Our target was a peptide deformylase from Bacillota, the metal-dependent enzyme that removes the formyl group from newly made bacterial proteins.

The target's sequence: MIKNIIHDEDFLKQPSAPATKEDIPTAWDLIDTLAFHKEHCVGMAANMIGVLKNIIVINTGTETIAMLNPEIVKTSAKRYKTEEGCLSLNGERETERFESVEVKYRDMDWNKQKQKFSGFPAQIVQHEIDHCNGILI

The 70-residue minibinder we started from: SIVYEIAGFRAVLLRAELDGMHVSAEFELEKDGRKKVVNLASVIDLDNEWWRSKTPVELARMRLYYYHTQ

This is the structural model for those sequences.
């Protein structure tokens, strides 16, 4: 189901809790909501639809991947600097992102997965995991 | 000039460049009469044909839209 987007910063700054198998319907809601916003959005965390669970969805360019309990387990040595954050003219800040990350997660069937991401998908995953920790960028 | 309208922002694309794997996307952002120039840097996966097929302008648009929902 397509869900409304939460814009309340105080809500979004709250850390999210671990997901369970019973949260898979929320992951489907994220997939549907990201697909609805595809012209404007390539990633979303569950807190953006009002659910404080460790669930993200990303578009890698070739597929949409939903991840429950995503955890970065390996990073590249190289990083790059970029500007990320709120689109307000007074809320942006410079940040550093790894060029690639390896992520452990549960998929939509609750199976363990481990996958390497590079480039934009890696940037997106790092950003959405920050959301799960209540870090607004 | 290429102009995007997102989430109450007006964004004018000033420059889009791809140098190897490095993306530079410079925008003038405007909201509520305030303007700021930003460079939204990123990288792409050169081993992925889908990403390699994108023009610098397309990459700049995708980079801009990635952050408007925050």
């Amino acid at each position: 189901m397509i869900k409304n987007i939460i814009h309340d910063e105080d809500f979004l700054k709250q850390p999210s809790a671990p997901a369970t198998k019973e949260d898979i319907p929320t992951a489907w809601d994220l997939i549907d909501t990201l697909a609805f916003h595809k012209e404007h959005c390539v990633g979303m965390a569950a807190n953006m639809i009002g659910v404080l669970k460790n669930i993200i969805v990303i578009n890698t360019g070739t597929e949409t991947i939903a991840m429950l309990n995503p955890e970065i387990v390996k990073t590249s040595a190289k990083r790059y600097k970029t500007e990320e954050g709120c689109l307000s003219l007074n809320g942006e800040r410079e940040t550093e992102r790894f060029e690639s990350v390896e992520v452990k997660y549960r998929d939509m069937d609750w199976n363990k997965q481990k996958q390497k991401f590079s480039g934009f998908p890696a940037q997106i995953v790092q950003h959405e995991i920050d959301h799960c920790n209540g870090i607004l960028i | 000039s290429i102009v995007y309208e997102i989430a109450g922002f007006r964004a004018v694309l000033l420059r889009a460049e791809l140098d190897g794997m490095h993306v530079s996307a410079e925008f003038e952002l405007e909201k509520d009469g305030r303007k700021k120039v930003v460079n939204l840097a990123s990288v792409i996966d050169l081993d992925n044909e889908w990403w390699r097929s994108k023009t610098p302008v397309e990459l700049a648009r995708m980079r801009l839209y990635y952050y408007h929902t925050q």

The site included a target strand running from Y80 to E83, the following loop with L87 and L89, a helix stretching from F120 to H131, and another loop around H40. The binder faced it mainly with its fourth strand and second helix. Every structure and outcome here was computed, so statements about binding describe predicted interface quality, unsupported by experiment. Each variant was built on the best design so far, which I'll call the baseline.

## Variant 1: K36->Y

Binder K36, on the fourth strand, lay against target L89, hydrogen-bonded to its backbone, and formed a salt bridge with target E92. Under K36->Y, the predicted affinity moved downward. The variant could not be placed reliably on the target. Tyrosine cannot supply lysine's positive charge, so losing the salt bridge was a plausible cause.

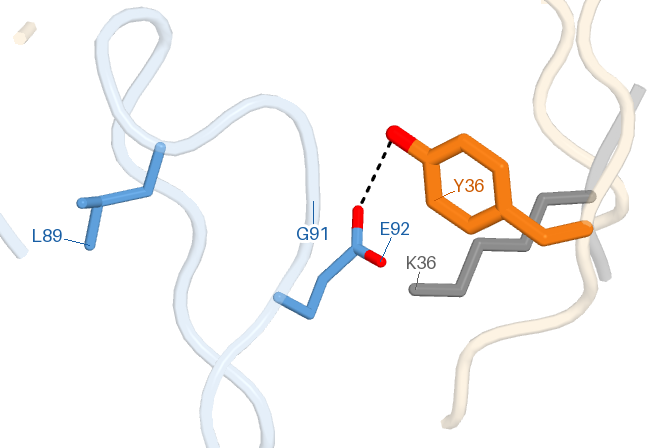
K36->Y near target L89, G91 and E92, with the old side chain in gray, the new one in orange and target residues in blue. The close-ups each come from a single predicted structure, whose polar contacts are dashed; the discussion ignores those that don't recur across predictions.

## Variant 2: E30->Y

On the binder's third strand, E30 only grazed target L89. The E30->Y variant was predicted to bind about as tightly as the baseline. The tyrosine found no lasting partner, suggesting a peripheral position. Elsewhere, binder Y66 gained a hydrogen bond to target H127, without evident benefit.

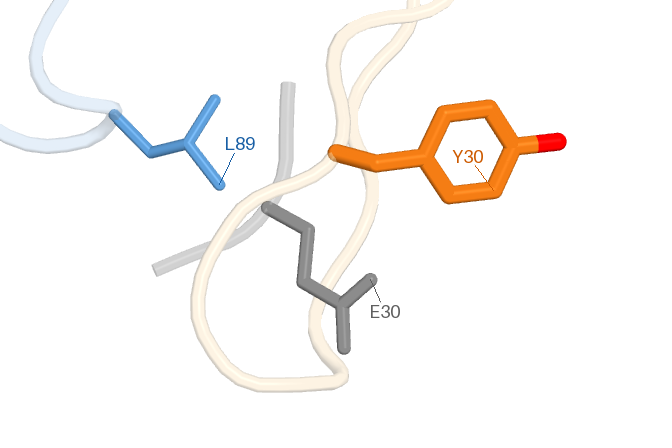
E30->Y beside target L89.

## Variant 3: L29->Q/R61->E

Binder L29, on the third strand, rested against target L89, while R61, on the second helix, had no steady contact. With L29->Q/R61->E on the binder, predicted binding was down against the baseline. No trustworthy pose emerged. Losing a hydrophobic contact could have hurt, as could reversing a charge, and the pair left those possibilities unseparated.

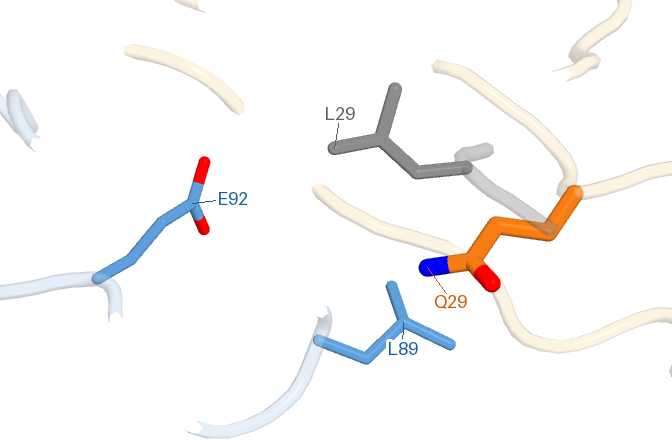
L29->Q near target L89 and E92, with the variant laid onto the earlier design's pose.

## Variant 4: L40->E

Binder L40, on the fourth strand, only brushed target T82 and E83. For L40->E, the model reported severely impaired binding. The bound arrangement was uncertain, but a carboxylate here might have been repelled by target E83. Replacing leucine might also have disturbed the binder's own packing.

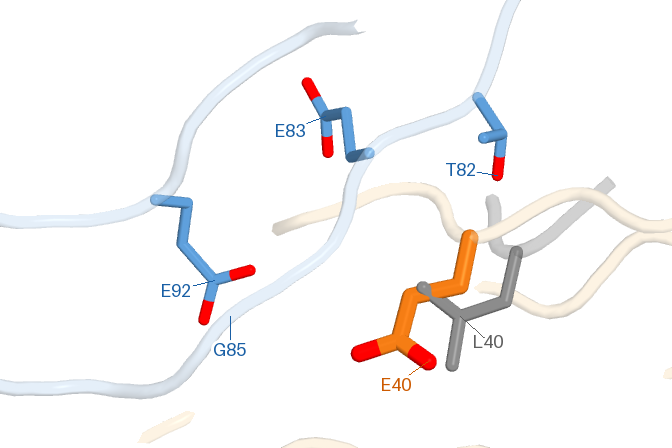
L40->E with target T82, E83, G85 and E92.

## Variant 5: Y66->I

On the binder's second helix, Y66 sat against target V42, Q123 and I124. Consider Y66->I, which greatly improved predicted binding and became the baseline.

Isoleucine kept the contacts with target Q123 and I124 while giving up V42, and binder L59 now met target F120. Binder H68 lost its contact with target L87, and binder Q70 a hydrogen bond to target H127. Despite those losses, the smaller hydrophobic side chain may have let the two helices settle together more comfortably.

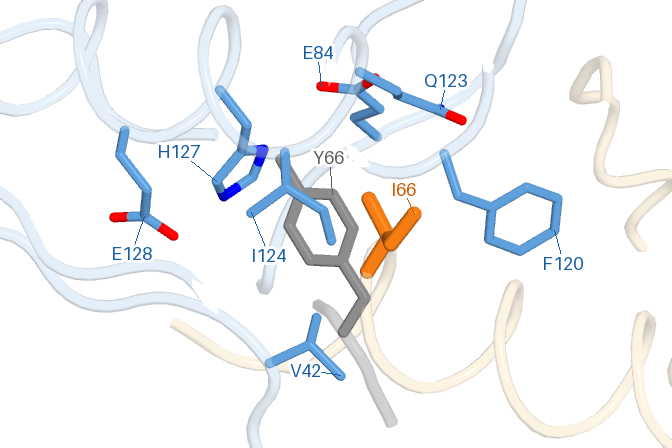
Y66->I among target residues including V42, F120, Q123 and I124.

## Variant 6: E30->R/R61->M

In this baseline, binder E30 still skimmed target L89, but binder R61 now formed a salt bridge with target E39. Relative to the baseline, E30->R/R61->M was expected to bind far worse. Neither new side chain held a target contact. The lost salt bridge was the natural suspect, although arginine at binder position 30 was never tested alone.

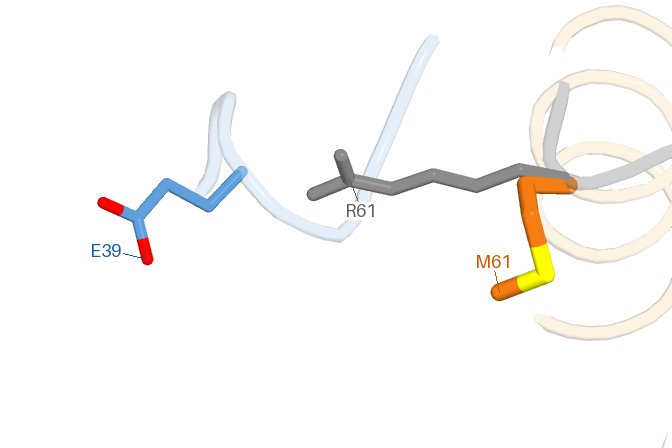
R61->M beside target E39.

## Variant 7: V43->N/H68->L

Binder V43, on the fourth strand, nestled against target Y80, E99 and G119 and shared a backbone hydrogen bond with F120. Binder H68, on the second helix, had no stable partner. Under V43->N/H68->L, the computed affinity fell sharply. There was no dependable structure to inspect. Polar asparagine may have suited valine's snug position poorly, though the leucine could also have contributed.

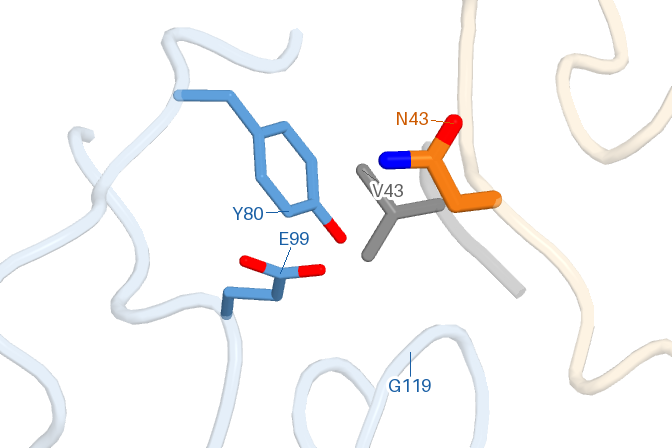
V43->N with target Y80, E99 and G119.

## Variant 8: R63->A

From the binder's second helix, R63 hydrogen-bonded to target T82 and the backbone of E83, and leaned on F120. The R63->A variant was predicted to bind far less tightly than the baseline. Its position on the target was unresolved. Alanine was presumably too short to reach either the target's strand or its helix.

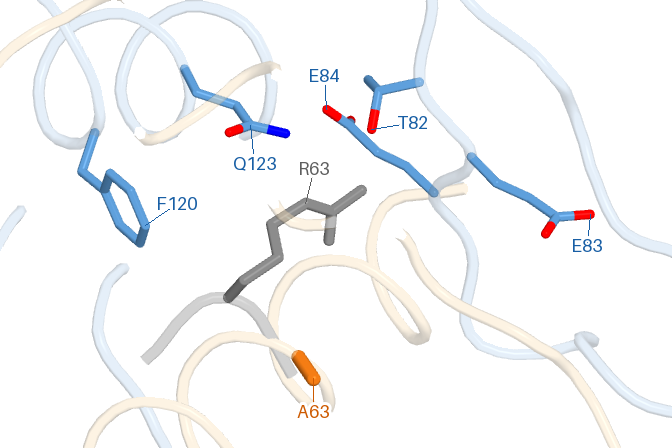
R63->A, overlaid on the earlier design's pose, near target T82, E83 and F120.

## Variant 9: L40->F

Back on the fourth strand, binder L40 made only glancing contact with target E83. With L40->F on the binder, modelled binding went down. Yet the ring pressed against E83, and binder F9 and M21 gained contacts with target S88 and E99, respectively. Those contacts did not explain the decline. Since glutamate had also fared badly, leucine's size and nonpolar character may both have mattered.

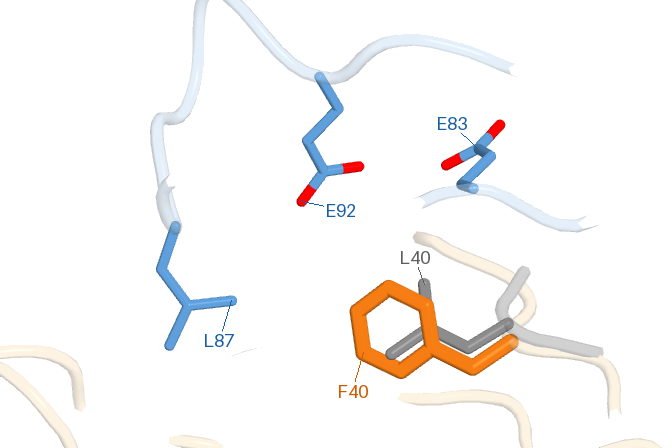
L40->F with target E83, L87 and E92.

## Variant 10: R34->Y/V43->Y

Both mutations lay on the binder's fourth strand. R34 hydrogen-bonded to target N90, and V43 held its place against target Y80, E99 and G119. The prediction for R34->Y/V43->Y was greatly impaired binding.

Binder Y34 moved onto target L89. Binder Y43 kept valine's neighbors but lost the backbone hydrogen bond to target F120, which also lost its contact with binder R63. New contacts from binder F9 and H22 did not compensate. The larger ring at position 43 may have pushed the strand out of place, but neither mutation was isolated.

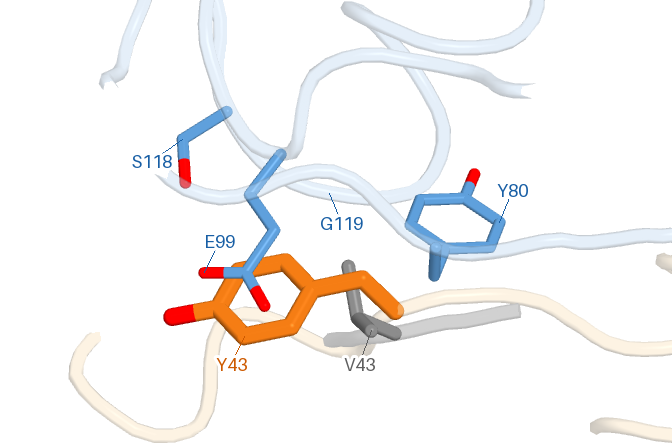
V43->Y among target Y80, E99, S118 and G119.

## Variant 11: M21->N/Y65->L

Binder M21, in a loop, just reached target E99. Binder Y65, on the second helix, lay against target E39 and H40 and hydrogen-bonded to the E39 backbone. Now consider M21->N/Y65->L, which improved predicted binding, so both mutations were carried forward.

The asparagine hydrogen-bonded to target E99, the leucine fitted against target H40 and V42, and binder Y67 picked up target G85. A polar partner for the glutamate, a better hydrophobic fit, or both could have accounted for the gain.

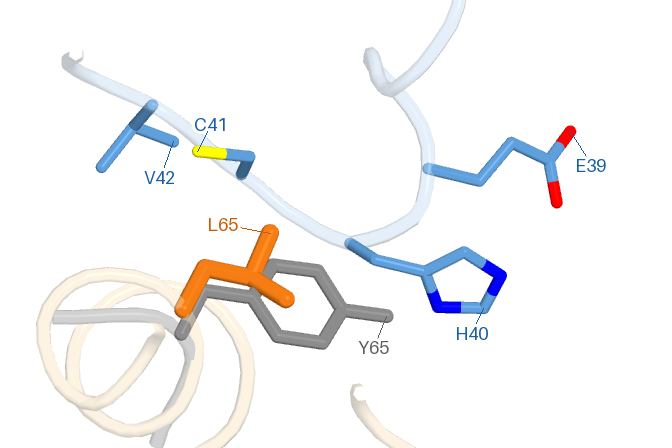
Y65->L beside target E39, H40, C41 and V42.

## Variant 12: L29->P/I44->A

By now binder L29 scarcely met target L89, while binder I44, in the loop after the fourth strand, rested on target F120. Relative to the baseline, L29->P/I44->A was predicted to bind much worse. No convincing complex resulted. Proline lacks the backbone NH used in strand pairing and may have damaged the binder's sheet, while alanine offered less surface to target F120.

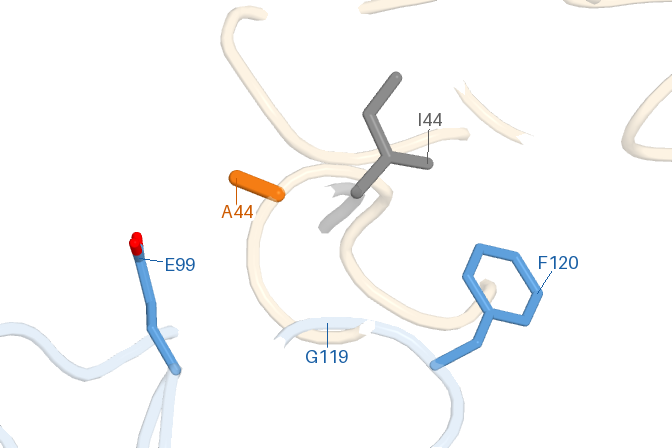
I44->A near target E99, G119 and F120, superimposed on the earlier design's pose.

## Variant 13: N21->Y/R34->K

The binder's loop residue N21 hydrogen-bonded to target E99, and its R34 lightly touched target L89. Under N21->Y/R34->K, the predicted affinity hardly moved. Tyrosine kept a hydrogen bond to E99 and also lay against it, lysine grazed target L89 and N90, and binder Y67 lost target G85. Each replacement seemed to preserve the relevant chemistry, a hydrogen-bond donor and a positive charge.

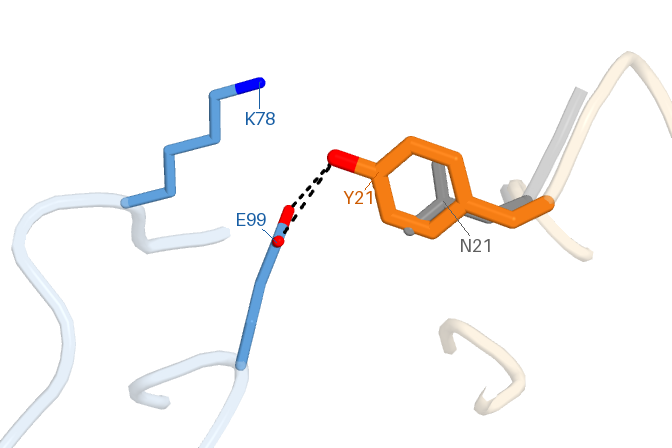
N21->Y with target K78 and E99.

## Variant 14: H68->F

At the end of the binder's second helix, H68 made marginal contact with target H40 and C41. The H68->F variant was computed to bind more tightly and became the baseline.

Phenylalanine settled against target L87. Binder F9 gained target L89, and binder Y67 met target C86 and hydrogen-bonded to its backbone, although Y67's contact with target G85 and binder A41's packing against target T82 were lost. The nonpolar ring probably suited this leucine-bearing loop better than histidine had.

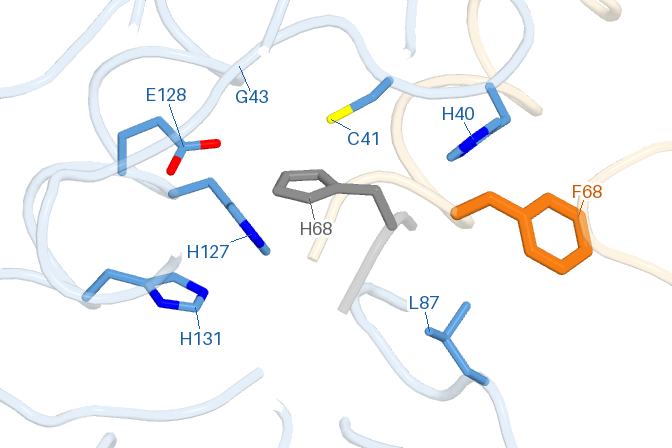
H68->F among target residues including H40, C41, L87 and H127.

## Variant 15: V38->A

Binder V38, on the fourth strand, was only just in contact with target E83. With V38->A on the binder, predicted binding stayed flat. Alanine made the same faint contact, so valine's extra methyl groups apparently contributed little.

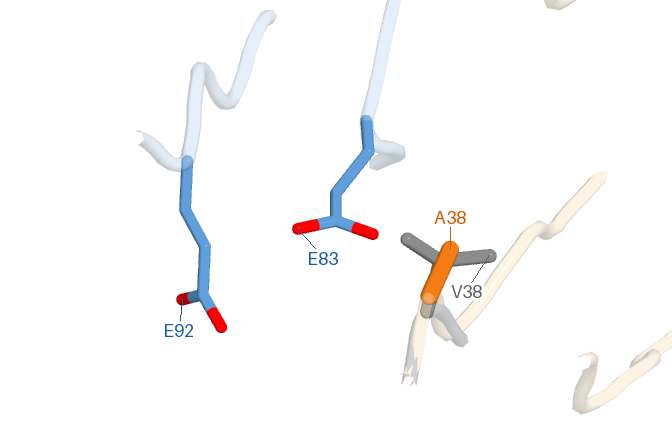
V38->A near target E83 and E92.

## Variant 16: S42->G/R63->Q

Binder S42, on the fourth strand, touched target F120 and hydrogen-bonded to Q123. Binder R63 still linked target T82, E83 and F120. For S42->G/R63->Q, the model returned essentially unaltered binding.

Glycine only skimmed target Y80 and F120, while glutamine kept the F120 contact without arginine's hydrogen bonds. Binder V23, L40 and T69 gained contacts, as binder N21 and V43 lost hydrogen bonds and I44 left target F120. Set beside the alanine result, this suggested that reaching F120 mattered more than charge at position 63, though the glycine or the shifted contacts may have compensated.

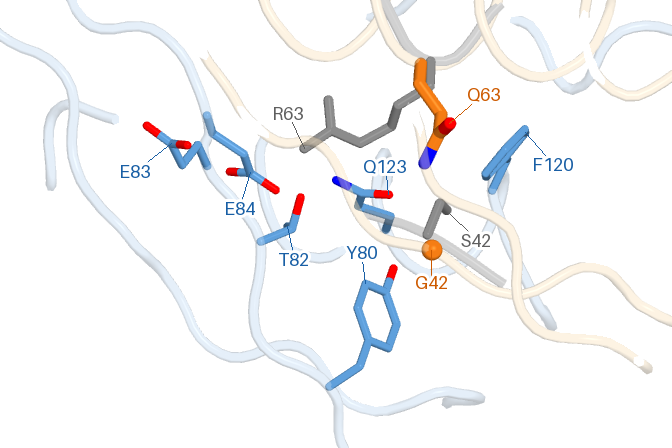
S42->G/R63->Q with target Y80, T82, E83, E84, F120 and Q123.

## Variant 17: W51->Y

On the binder's first helix, W51 covered target F120 and P121. Take W51->Y, which left predicted binding about where it was. Tyrosine kept both contacts and hydrogen-bonded to the backbone of target T60, while binder S42 gained a hydrogen bond to target Y80. Either aromatic ring seemed sufficient, perhaps because the new hydrogen bonds merely replaced ones to water.

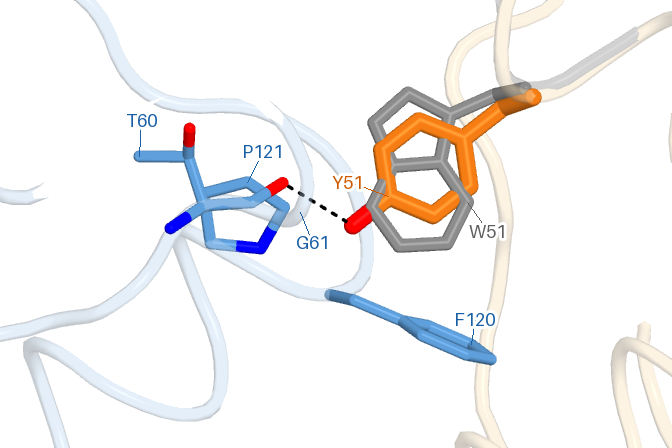
W51->Y beside target T60, G61, F120 and P121.

## Variant 18: I6->F/A41->V

Binder I6, on the first strand, lay against target H40, and binder A41, on the fourth, hydrogen-bonded through its backbone to target T82. Relative to the baseline, I6->F/A41->V was expected to bind about the same. Both interactions survived, and valine added packing against T82. Binder L29 and S42 gained contacts, while binder L59 lost target F120. Both positions apparently had room for larger hydrophobic side chains.

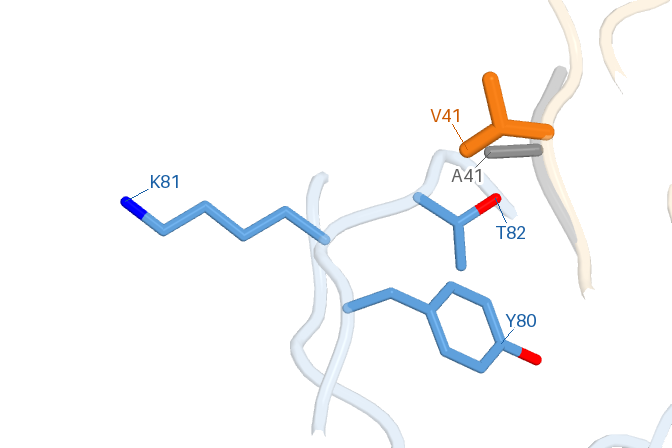
A41->V alongside target Y80, K81 and T82.

## Variant 19: R34->W

Binder R34 sat at the fringe of the interface, grazing target L89 and N90. Under R34->W, the modelled affinity held roughly steady. Tryptophan found no consistent partner, and binder K36 and Y67 lost their hydrogen bonds to the backbones of target G91 and C86. Neither those bonds nor the arginine appeared essential here.

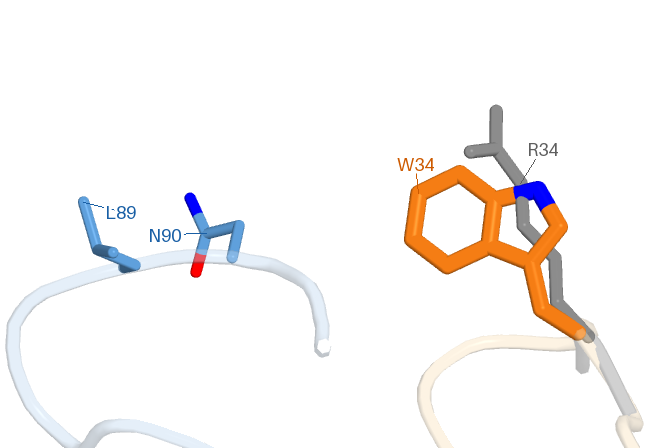
R34->W near target L89 and N90.

## The design and its target

The best design overall was variant 14, carrying M21->N/Y65->L/Y66->I/H68->F. Its predicted binding ranked far above the start's, and its interface was modelled with confidence.

Its sequence: SIVYEIAGFRAVLLRAELDGNHVSAEFELEKDGRKKVVNLASVIDLDNEWWRSKTPVELARMRLLIYFTQ

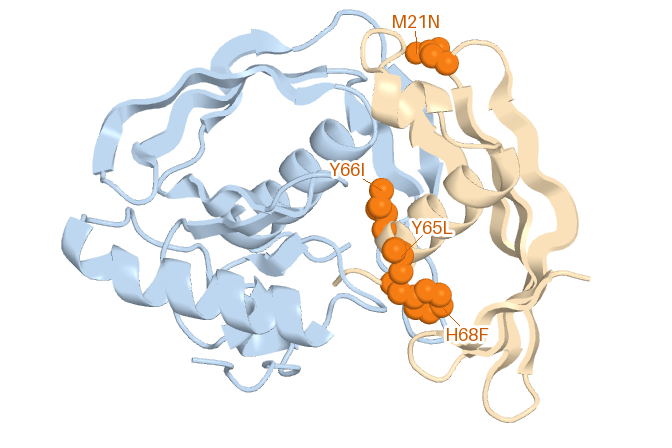
The whole final complex, with the target in pale blue, the binder in pale orange and side chains that differ from the start as orange spheres.

So what did this target want? On the binder's second helix, the predictions favored well-fitted hydrophobic side chains: a compact isoleucine at 66 against target F120, Q123 and I124, and phenylalanine at 68 against target L87. Leucine at binder position 65 and a hydrogen-bond donor at 21, facing target E99, were favored as a pair. Around target F120, they favored keeping an aromatic ring at binder position 51 and a side chain long enough to reach it from 63. On the binder's fourth strand, they supported keeping lysine at 36, leucine at 40 and, less certainly, valine at 43 with its backbone hydrogen bond.

The predictions argued against tyrosine at binder position 36, an acidic or bulky aromatic residue at 40, and alanine at 63. Paired mutations also cast suspicion on proline in the third strand, trimming I44, and removing the positive charge of R61 opposite target E39. Binder positions 34 and 38 were more forgiving, and extra contacts alone were no guarantee of better predicted binding.